# Side-chain replacements in a nanobody against a fructose-family PTS IIA component

The target was the IIA component of a bacterial phosphotransferase system (PTS), fructose subfamily.

Target sequence: MTVNLMDLMPMSLVKLDLKGCTREEVIEEMAEMICCEGFLGDRDAYVRDVMAREALGTTGVGMGIAIPHGKSSGVKKPCVAFGRKASGIEWGSLDGEPARLVFMIAVPAEGALDQHLKILQSLSRRLMDDPLREGLMRATSPSDAIALLCRED

Starting nanobody: QVQLVESGGGLVQAGGSLRLSCAASRRTFDILFMAWFRQAPGKEREFVAKIQWIYGTTTYGDSVKGRFTISRDKGKNTVYLQMDSLKPEDTAVYYCAALLVPNDIALGPAQYYWGQGTQVTVSS

Folding the sequences together gives this model.
């Protein structure tokens, strides 16, 4: 049985016009989006866990990508949210580039499946692809973004 | 526990060459990219080069472009830095870094790991 990316990232968890101007504001904005979609049982605990993880070292991977995350008892169901900020958000990435593509990951303290990990690993590898990142920067709708992320060429 | 083990540093005359290598000691982690940084005494750490693991795309810092070449051997989980036309200003501790997908989900989808560094000294 195969779990696909759409099981983890419904269209309602894609926001192509993030409003936050700082790392912290974006994390709060995306956590609210995740919470409104019913994935969190305790939003404040989840945000606290993500901020604690961020304090251990940046989740900015470079090339305009950030992957804020935190394993948390505040998460009811695993999910990934995608946010875009074309002007960039300072994330402390090692290559000095601001983050423009943000993938926020929520994982429950218990019960995450190996299938979910494999999807996240696949996404992480694919984000190293320049055409994919360029396509995500140009996407005009959440469905376009998800189609790009689900495409296997 | 991930270990990055650098080797190949040493003393060389200006105009000479060195080849650094860095092996990831664990096979259960997926590598997203590997990179080299350097830090001269009293200076901030400087990006040198990186290579995306799957796609092989390379990026170089301006001060080394044209003189250094990064490459990889996927079978050995090893990255190399061929340093040619070395200058005294290339003298530094060279650090290997990797962005890896940890095998423990609690550590997240990707995490940076650093080596202990290897000394390169270029005499005039």
């Amino acid at each position: 049985m195969t779990v696909n990316l759409m099981d983890l990232m419904p269209m309602s968890l894609v926001k192509l016009d993030l409003k936050g101007c700082t790392r912290e504001e974006v994390i709060e904005e995306m956590a609210e989006m995740i919470c409104c979609e019913g994935f969190l049982g305790d939003r404040d605990a989840y945000v606290r866990d993500v901020m604690a993880r961020e304090a251990l070292g940046t989740t900015g991977v470079g090339m305009g990508i950030a992957i804020p995350h935190g394993k948390s008892s505040g998460v009811k169901k695993p999910c990934v949210a995608f946010g875009r900020k074309a002007s960039g958000i300072e994330w402390g990435s090692l290559d000095g580039e601001p983050a423009r593509l943000v993938f926020m990951i929520a994982v429950p303290a218990e019960g995450a499946l190996d299938q979910h990990l494999k999807i996240l690993q696949s996404l992480s590898r694919r984000l190293m692809d320049d055409p994919l990142r360029e396509g995500l920067m140009r996407a005009t709708s959440p469905s376009d973004a998800i189609a790009l992320l689900c495409r296997e060429d | 526990q991930v270990q990055l083990v650098e080797s190949g540093g040493g003393l060389v005359q200006a105009g000479g060459s060195l080849r650094l290598s860095c092996a990831a000691s664990r096979r259960t982690f997926d590598i997203l990219f590997m990179a080299w940084f350097r830090q001269a005494p009293g200076k901030e750490r400087e990006f040198v080069a990186k290579i995306q693991w799957i796609y092989g795309t390379t990026t170089y810092g301006d001060s080394v472009k044209g003189r250094f070449t990064i490459s990889r051997d996927k079978g050995k989980n090893t990255v190399y830095l061929q340093m040619d036309s070395l200058k005294p200003e290339d003298t530094a501790v060279y650090y290997c870094a990797a962005l890896l997908v940890p095998n423990d989900i609690a550590l997240g989808p990707a995490q940076y790991y650093w080596g202990q560094g290897t000394q390169v000294t270029v005499s005039s």

Numbering is sequential along each chain and follows no antibody scheme. The site combined helices and loops. On the helical side, nanobody Asp30 paired with target Arg125, while nanobody Leu32, Gln52 and Tyr55 gathered around target Met128. The third binding loop, CDR3, reached from target Leu117 and Gln121 to the target loops bearing Val61 and His69. Nanobody framework residues met target Leu94 and Asp95.

All structures and binding effects described here were computed, and however plausible, they were not measured. Each mutant was made from the best design so far, called the parent.

## Val101Leu + Tyr112Val

This CDR3 double mutant was predicted to bind worse. In the parent, Val101 lay against target Gln121, while Tyr112 hydrogen-bonded to the backbone of target Gly60 and Val61 and touched Leu94. Valine cannot make those side-chain bonds, but the mutant could not be placed reliably, and neither replacement can be blamed alone.

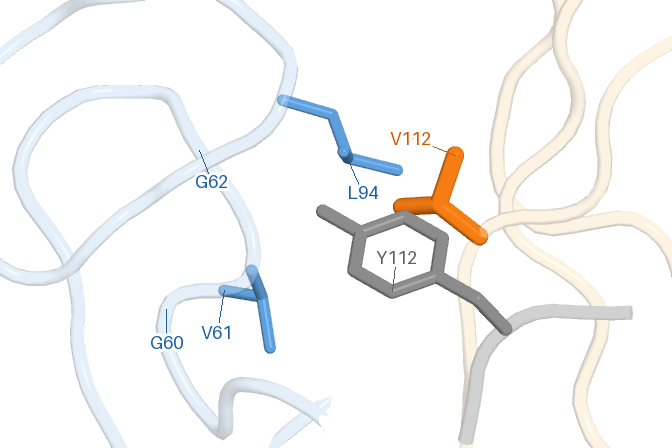
Tyr112Val near target Gly60, Val61 and Leu94, with the old side chain gray, the new one orange and target residues blue. The close-ups each come from a single predicted structure, whose polar contacts are dashed; some don't hold up in repeat predictions, and the text doesn't count them.

## Tyr112Phe

Tyr112Phe underperformed in silico. Phenylalanine kept the ring but lacked the hydroxyl, suggesting that the hydrogen bonds to the target backbone mattered. No dependable structure of the complex emerged to confirm this.

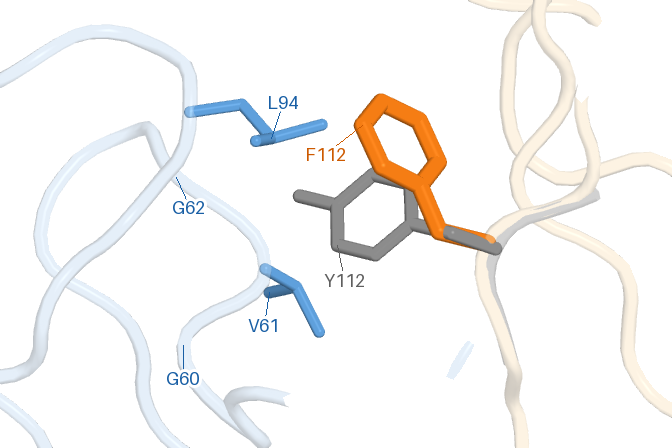
Tyr112Phe laid onto the parent's pose, beside target Gly60, Val61 and Leu94.

## Gln52Ile

With Gln52Ile in CDR2, the modelled interaction got stronger, and this mutant became the parent. Isoleucine gave up a hydrogen bond to the backbone of target Met128 but still rested against that residue, and nanobody Ile105 gained contact with target Ala112. A nonpolar side chain probably suited the methionine better than an amide did.

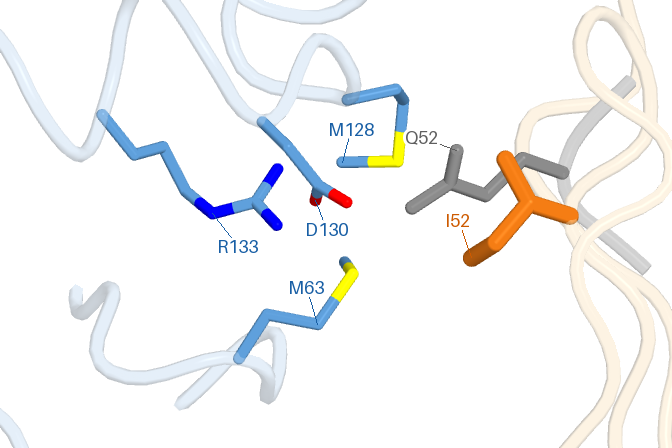
Gln52Ile with target Met63, Met128, Asp130 and Arg133.

## Leu32His + Tyr112Ser

This pair was far less likely to bind, by the model, and its position on the target was uncertain. Leu32 in CDR1 had covered target Ser124, Arg125 and Met128, and Tyr112 had bridged target Val61 and Leu94. Polar histidine and small serine may each have cost nonpolar packing.

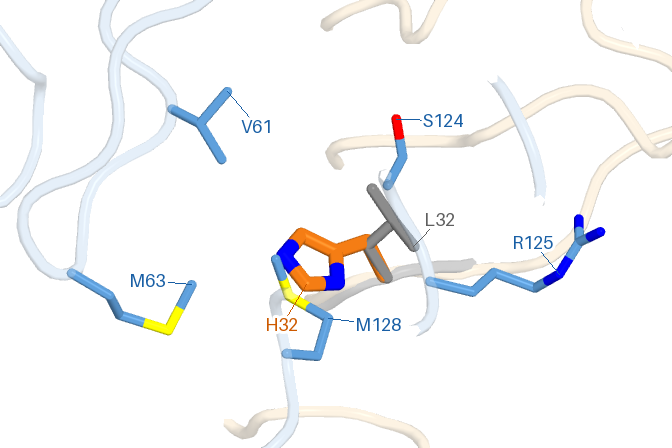
Leu32His laid onto the parent's pose, near target Ser124, Arg125 and Met128.

## Lys50Arg

Lys50Arg in CDR2 was predicted to bind better and was carried forward. Although lysine had paired with target Asp95 in the starting model, in the parent it only grazed target Met63. Arginine both lay against Met63 and formed the salt bridge, presumably helped by its longer reach and broad guanidinium group.

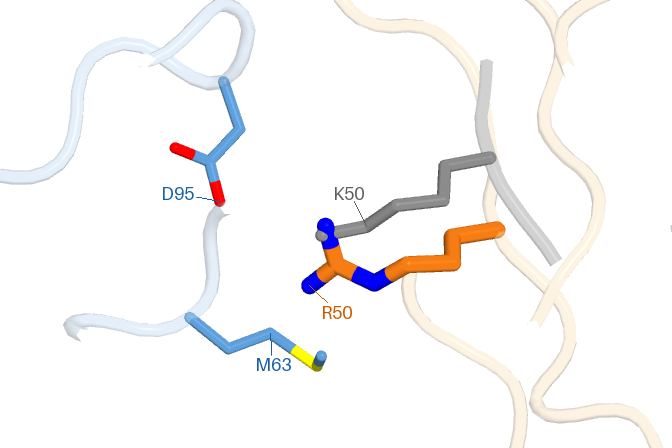
Lys50Arg with target Met63 and Asp95.

## Ala106Pro

The modelled interaction weakened with Ala106Pro in CDR3. Alanine had brushed target His69 and Lys71, whereas proline made no consistent contact, and neighbouring nanobody Ile105 lost its packing against target Leu120. Proline's restricted backbone may have distorted the loop.

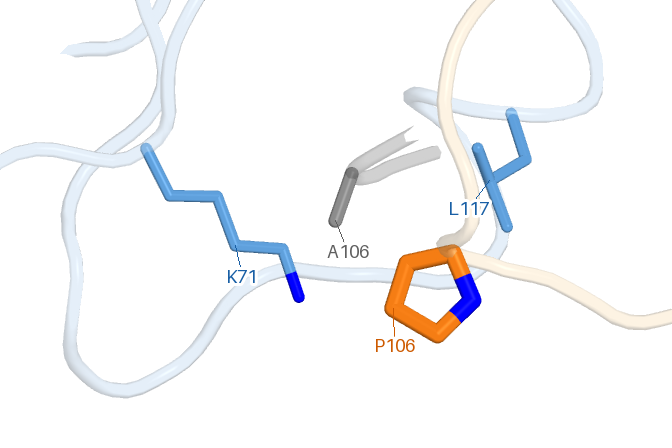
Ala106Pro near target Lys71 and Leu117, with the parent laid onto the new pose.

## Leu99Pro

Leu99Pro in CDR3 was predicted to bind much worse. Both residues only skimmed target Val61, so direct contact explained little. The nanobody shifted, gaining some contacts but separating its Leu32 from target Arg125 and its Pro109 from target Ile67 and Ser124. A changed backbone at the base of CDR3 was a plausible cause.

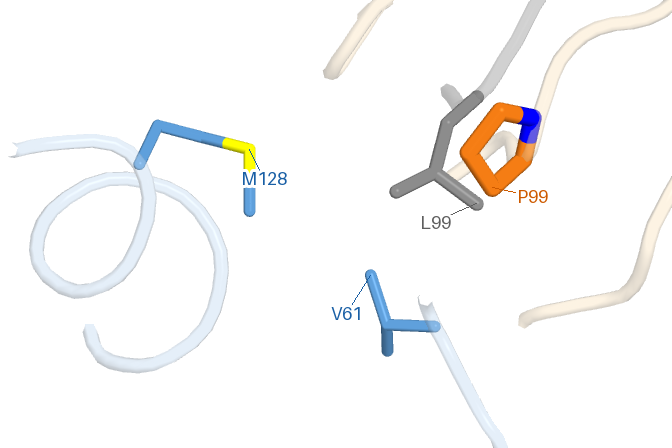
Leu99Pro with target Val61 and Met128.

## Gly108Ala

Gly108Ala in CDR3 underperformed its parent in silico. Alanine made fuller contact with target His69, but nanobody Phe33, Ile105 and Pro109 lost contacts with target Met128, Leu120 and Ser124, respectively. The loop may have needed glycine's small size or backbone freedom to settle into place.

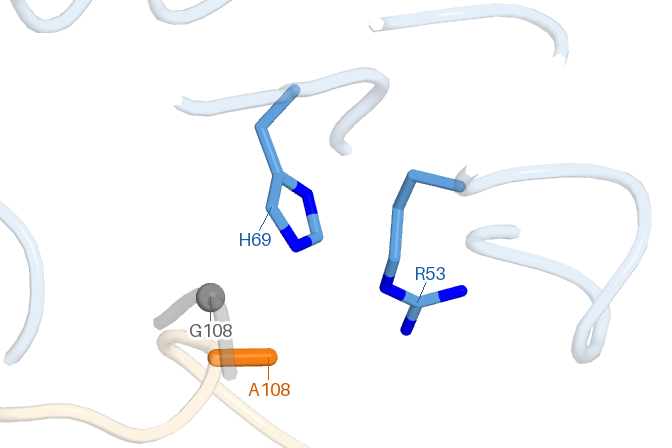
Gly108Ala beside target Arg53 and His69.

## Tyr55Val + Asp104Phe

By the model, this mutant was much less likely to bind. Tyr55 in CDR2 had covered target Met128 and Asp129, while Asp104 in CDR3 had scarcely reached target Leu117. Losing the tyrosine ring or exposing a phenylalanine could have been costly, but no trustworthy pose was available to distinguish the two.

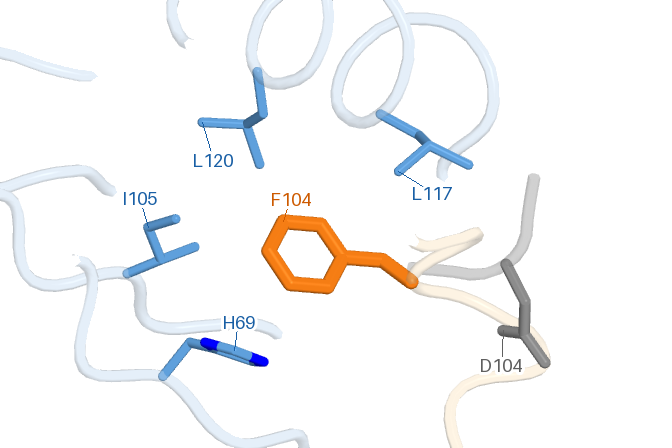
Asp104Phe with target His69, Leu117 and Leu120.

## Phe33Tyr + Leu107His

Together, these replacements outperformed the parent in silico, and both were kept. Tyr33 in CDR1 retained contact with target Met63, gave up Met128 and added a hydrogen bond to the backbone of target Val61. His107 in CDR3, like leucine, only brushed target Arg53. Nanobody Val101 and Pro102 gained packing against target Arg125 and Gln121, respectively, while nanobody Pro109 lost its bond to target Ser124. The new hydroxyl offered an appealing explanation, but neither replacement was tested alone.

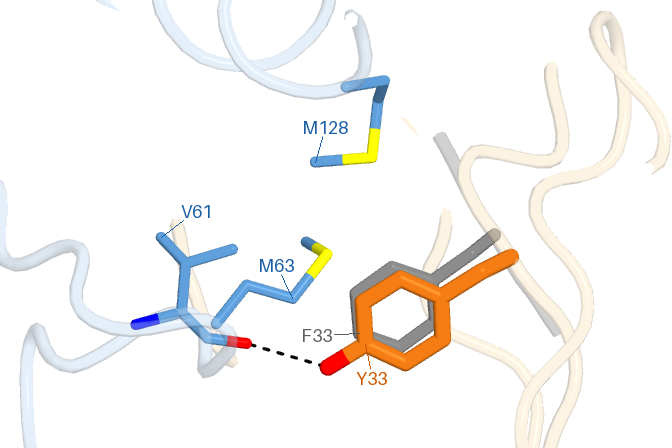
Phe33Tyr with target Val61, Met63 and Met128.

## Pro102Arg + Ala110Lys

The modelled interaction became far weaker with this CDR3 pair. Pro102 had nestled against target Leu120, Gln121 and Ser124, its backbone bonded to Gln121. Arginine found no lasting partner, lysine only grazed target Leu56, and the nanobody shifted. Two long, charged side chains probably fitted this partly nonpolar surface poorly.

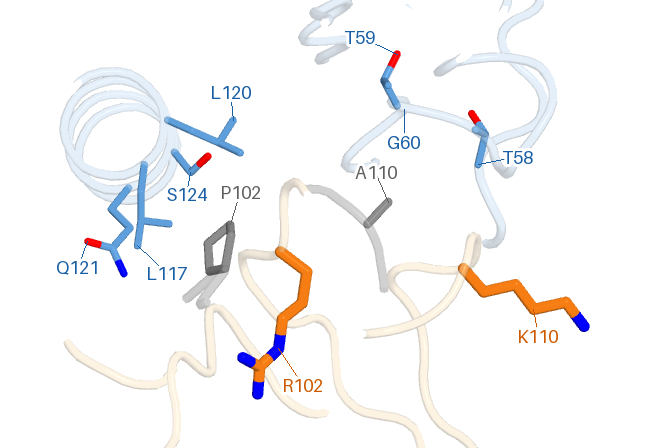
Pro102Arg + Ala110Lys with target Thr58, Thr59, Leu120, Gln121 and Ser124.

## Ala110Leu

Ala110Leu was predicted to bind worse. Alanine had lightly touched the target loop from Thr58 to Val61. Leucine packed against target Val61 and Leu120, and its backbone bonded to target Arg53. These added contacts did not explain the result, and showed that more contact need not improve a design.

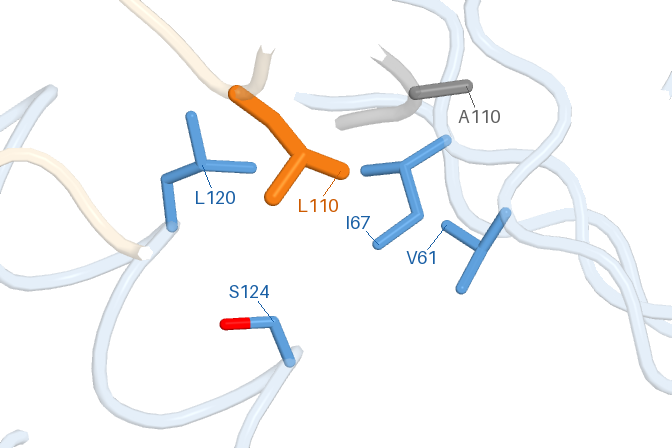
Ala110Leu near target Val61, Ile67 and Leu120, with the parent laid onto the new pose.

## Val101Ile + Ala110Leu

This combination underperformed in silico. Ile101 kept valine's contact with target Gln121 but lost Arg125, and Leu110 made only glancing contacts. Nanobody Ile105 and Pro109 also parted from target His116 and Ile67, respectively, suggesting that the extra bulk unsettled CDR3.

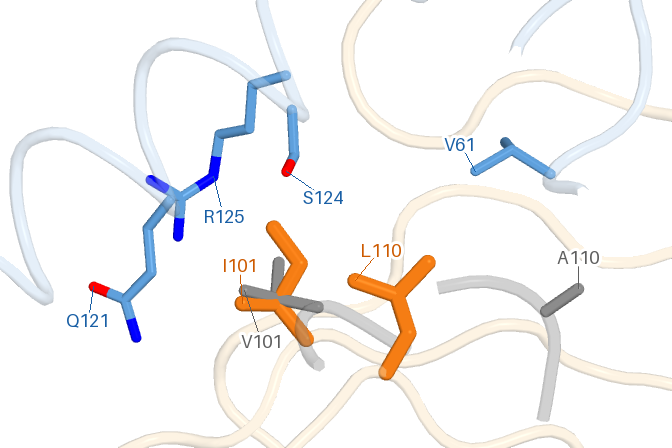
Val101Ile + Ala110Leu near target Val61, Gln121 and Arg125, with the parent laid onto the new pose.

## Pro109Asp

Pro109Asp made binding far less likely, by the model. This CDR3 proline had sat among target Thr59, Val61, Ile67 and Leu120. Aspartate instead formed a salt bridge with target Arg53 and a hydrogen bond with His69, and the nanobody moved. The new polar bonds apparently could not compensate for leaving a largely hydrophobic patch.

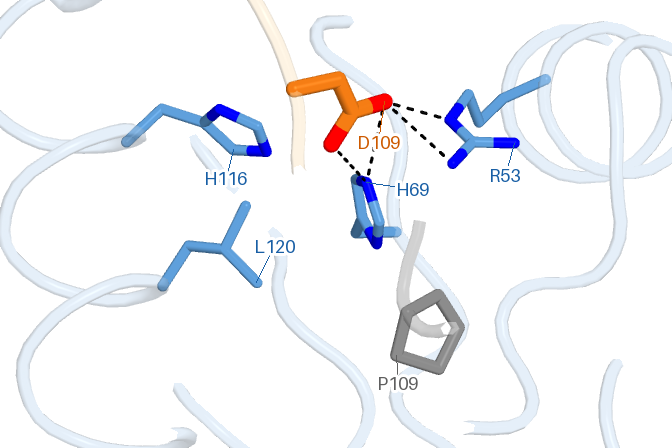
Pro109Asp near target Arg53, His69 and Leu120, with the parent laid onto the new pose.

## Val101Ile + Ile105Thr

This mutant was predicted to bind far worse. Nanobody Ile105 had leaned on target His116 and Leu117, its backbone bonded to Arg53, whereas threonine hardly reached Leu117. Ile101 again lacked the contact with target Arg125. A smaller, polar residue at 105 plausibly hurt, though its effect was not isolated.

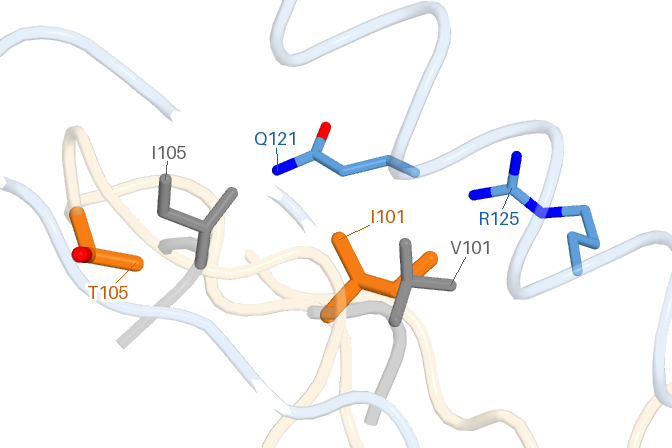
Val101Ile + Ile105Thr with target Gln121 and Arg125, the parent laid onto the new pose.

## Ala106Pro in the Tyr33 + His107 parent

In this parent, Ala106Pro again weakened the modelled interaction. The alanine backbone now had a hydrogen bond to target Arg53, which proline lost, and nanobody Pro102 no longer packed against target Gln121. As before, proline seemed to disturb the surrounding loop.

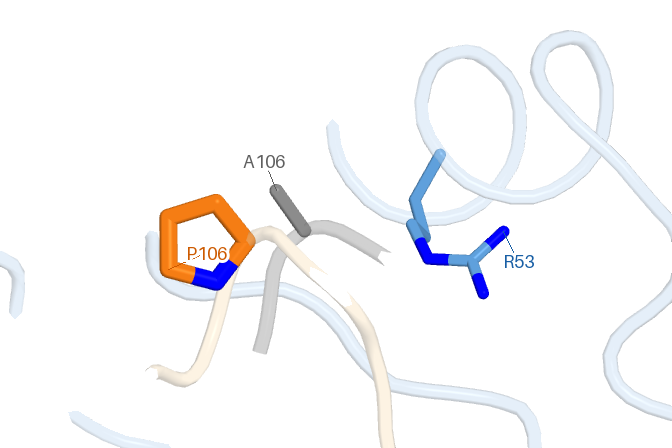
Ala106Pro beside target Arg53.

## Arg50Lys

The reversion Arg50Lys underperformed by a wide margin in silico. Lysine touched target Met63 but made no salt bridge with Asp95, and nanobody Phe47, Val101 and Pro102 each lost a contact. Together with Lys50Arg, this suggested that arginine's geometry mattered beyond its positive charge.

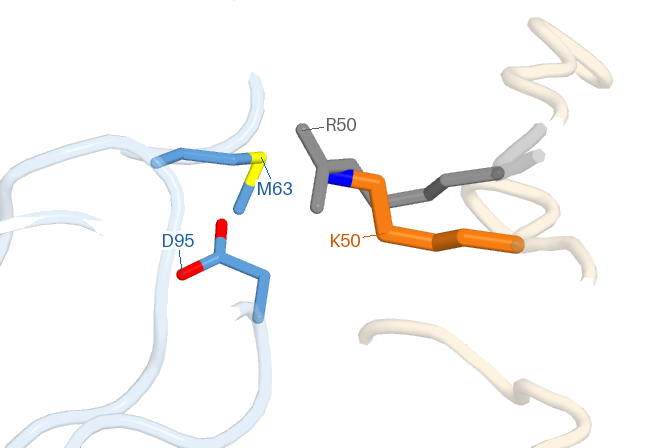
Arg50Lys with target Met63 and Asp95.

## Asn103Asp + Ala110Leu

This CDR3 pair was less likely to bind, by the model. Aspartate, like asparagine, merely skirted target Leu117 and Gln121. Leu110 found no firm contact, and nanobody Ile105 lost its packing against target Leu117. The result matched the other Leu110 mutants, leaving aspartate's contribution unknown.

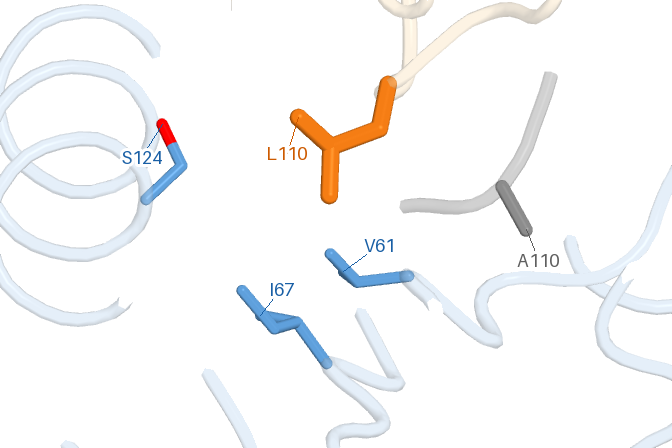
Ala110Leu near target Val61, Ile67 and Ser124, with the parent laid onto the new pose.

## Phe33Tyr + Lys50Arg + Gln52Ile + Leu107His

The best design carried these four replacements. It was predicted to bind far better than the starting nanobody, and its interface was modelled with confidence.

Final sequence: QVQLVESGGGLVQAGGSLRLSCAASRRTFDILYMAWFRQAPGKEREFVARIIWIYGTTTYGDSVKGRFTISRDKGKNTVYLQMDSLKPEDTAVYYCAALLVPNDIAHGPAQYYWGQGTQVTVSS

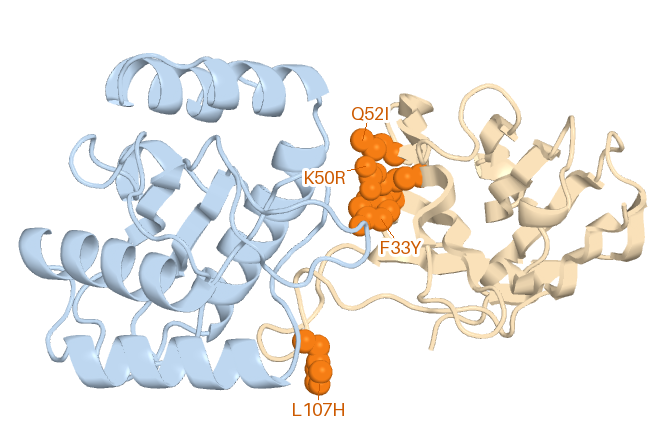
The whole final complex, with the target pale blue, the nanobody pale orange and the replaced side chains as orange spheres.

## What the target wants from a binder

Around target Met63 and Met128, the predictions favored nonpolar and aromatic side chains, supplied by nanobody Leu32, Tyr33, Ile52 and Tyr55. Nanobody tyrosines 33 and 112 both hydrogen-bonded to the backbone of target Val61, and nanobody Phe37, Tyr112 and Trp114 covered target Leu94. Salt bridges joined nanobody Asp30 to target Arg125 and nanobody Arg50 to target Asp95, with arginine preferred over lysine in both comparisons.

In CDR3, the predictions favored keeping Val101, Pro102 and Ile105 against the target helix from His116 to Arg125, and Pro109 on the hydrophobic patch formed by target Val61, Ile67 and Leu120. Small residues suited nanobody positions 106, 108 and 110, the first two offering their backbones to target Arg53.

The changes to avoid, by the model, were removing the Tyr112 hydroxyl, placing proline at 99 or 106, enlarging 108 or 110, and putting aspartate at 109. A new contact was a poor guide by itself, since several mutants gained one while losing others across the interface.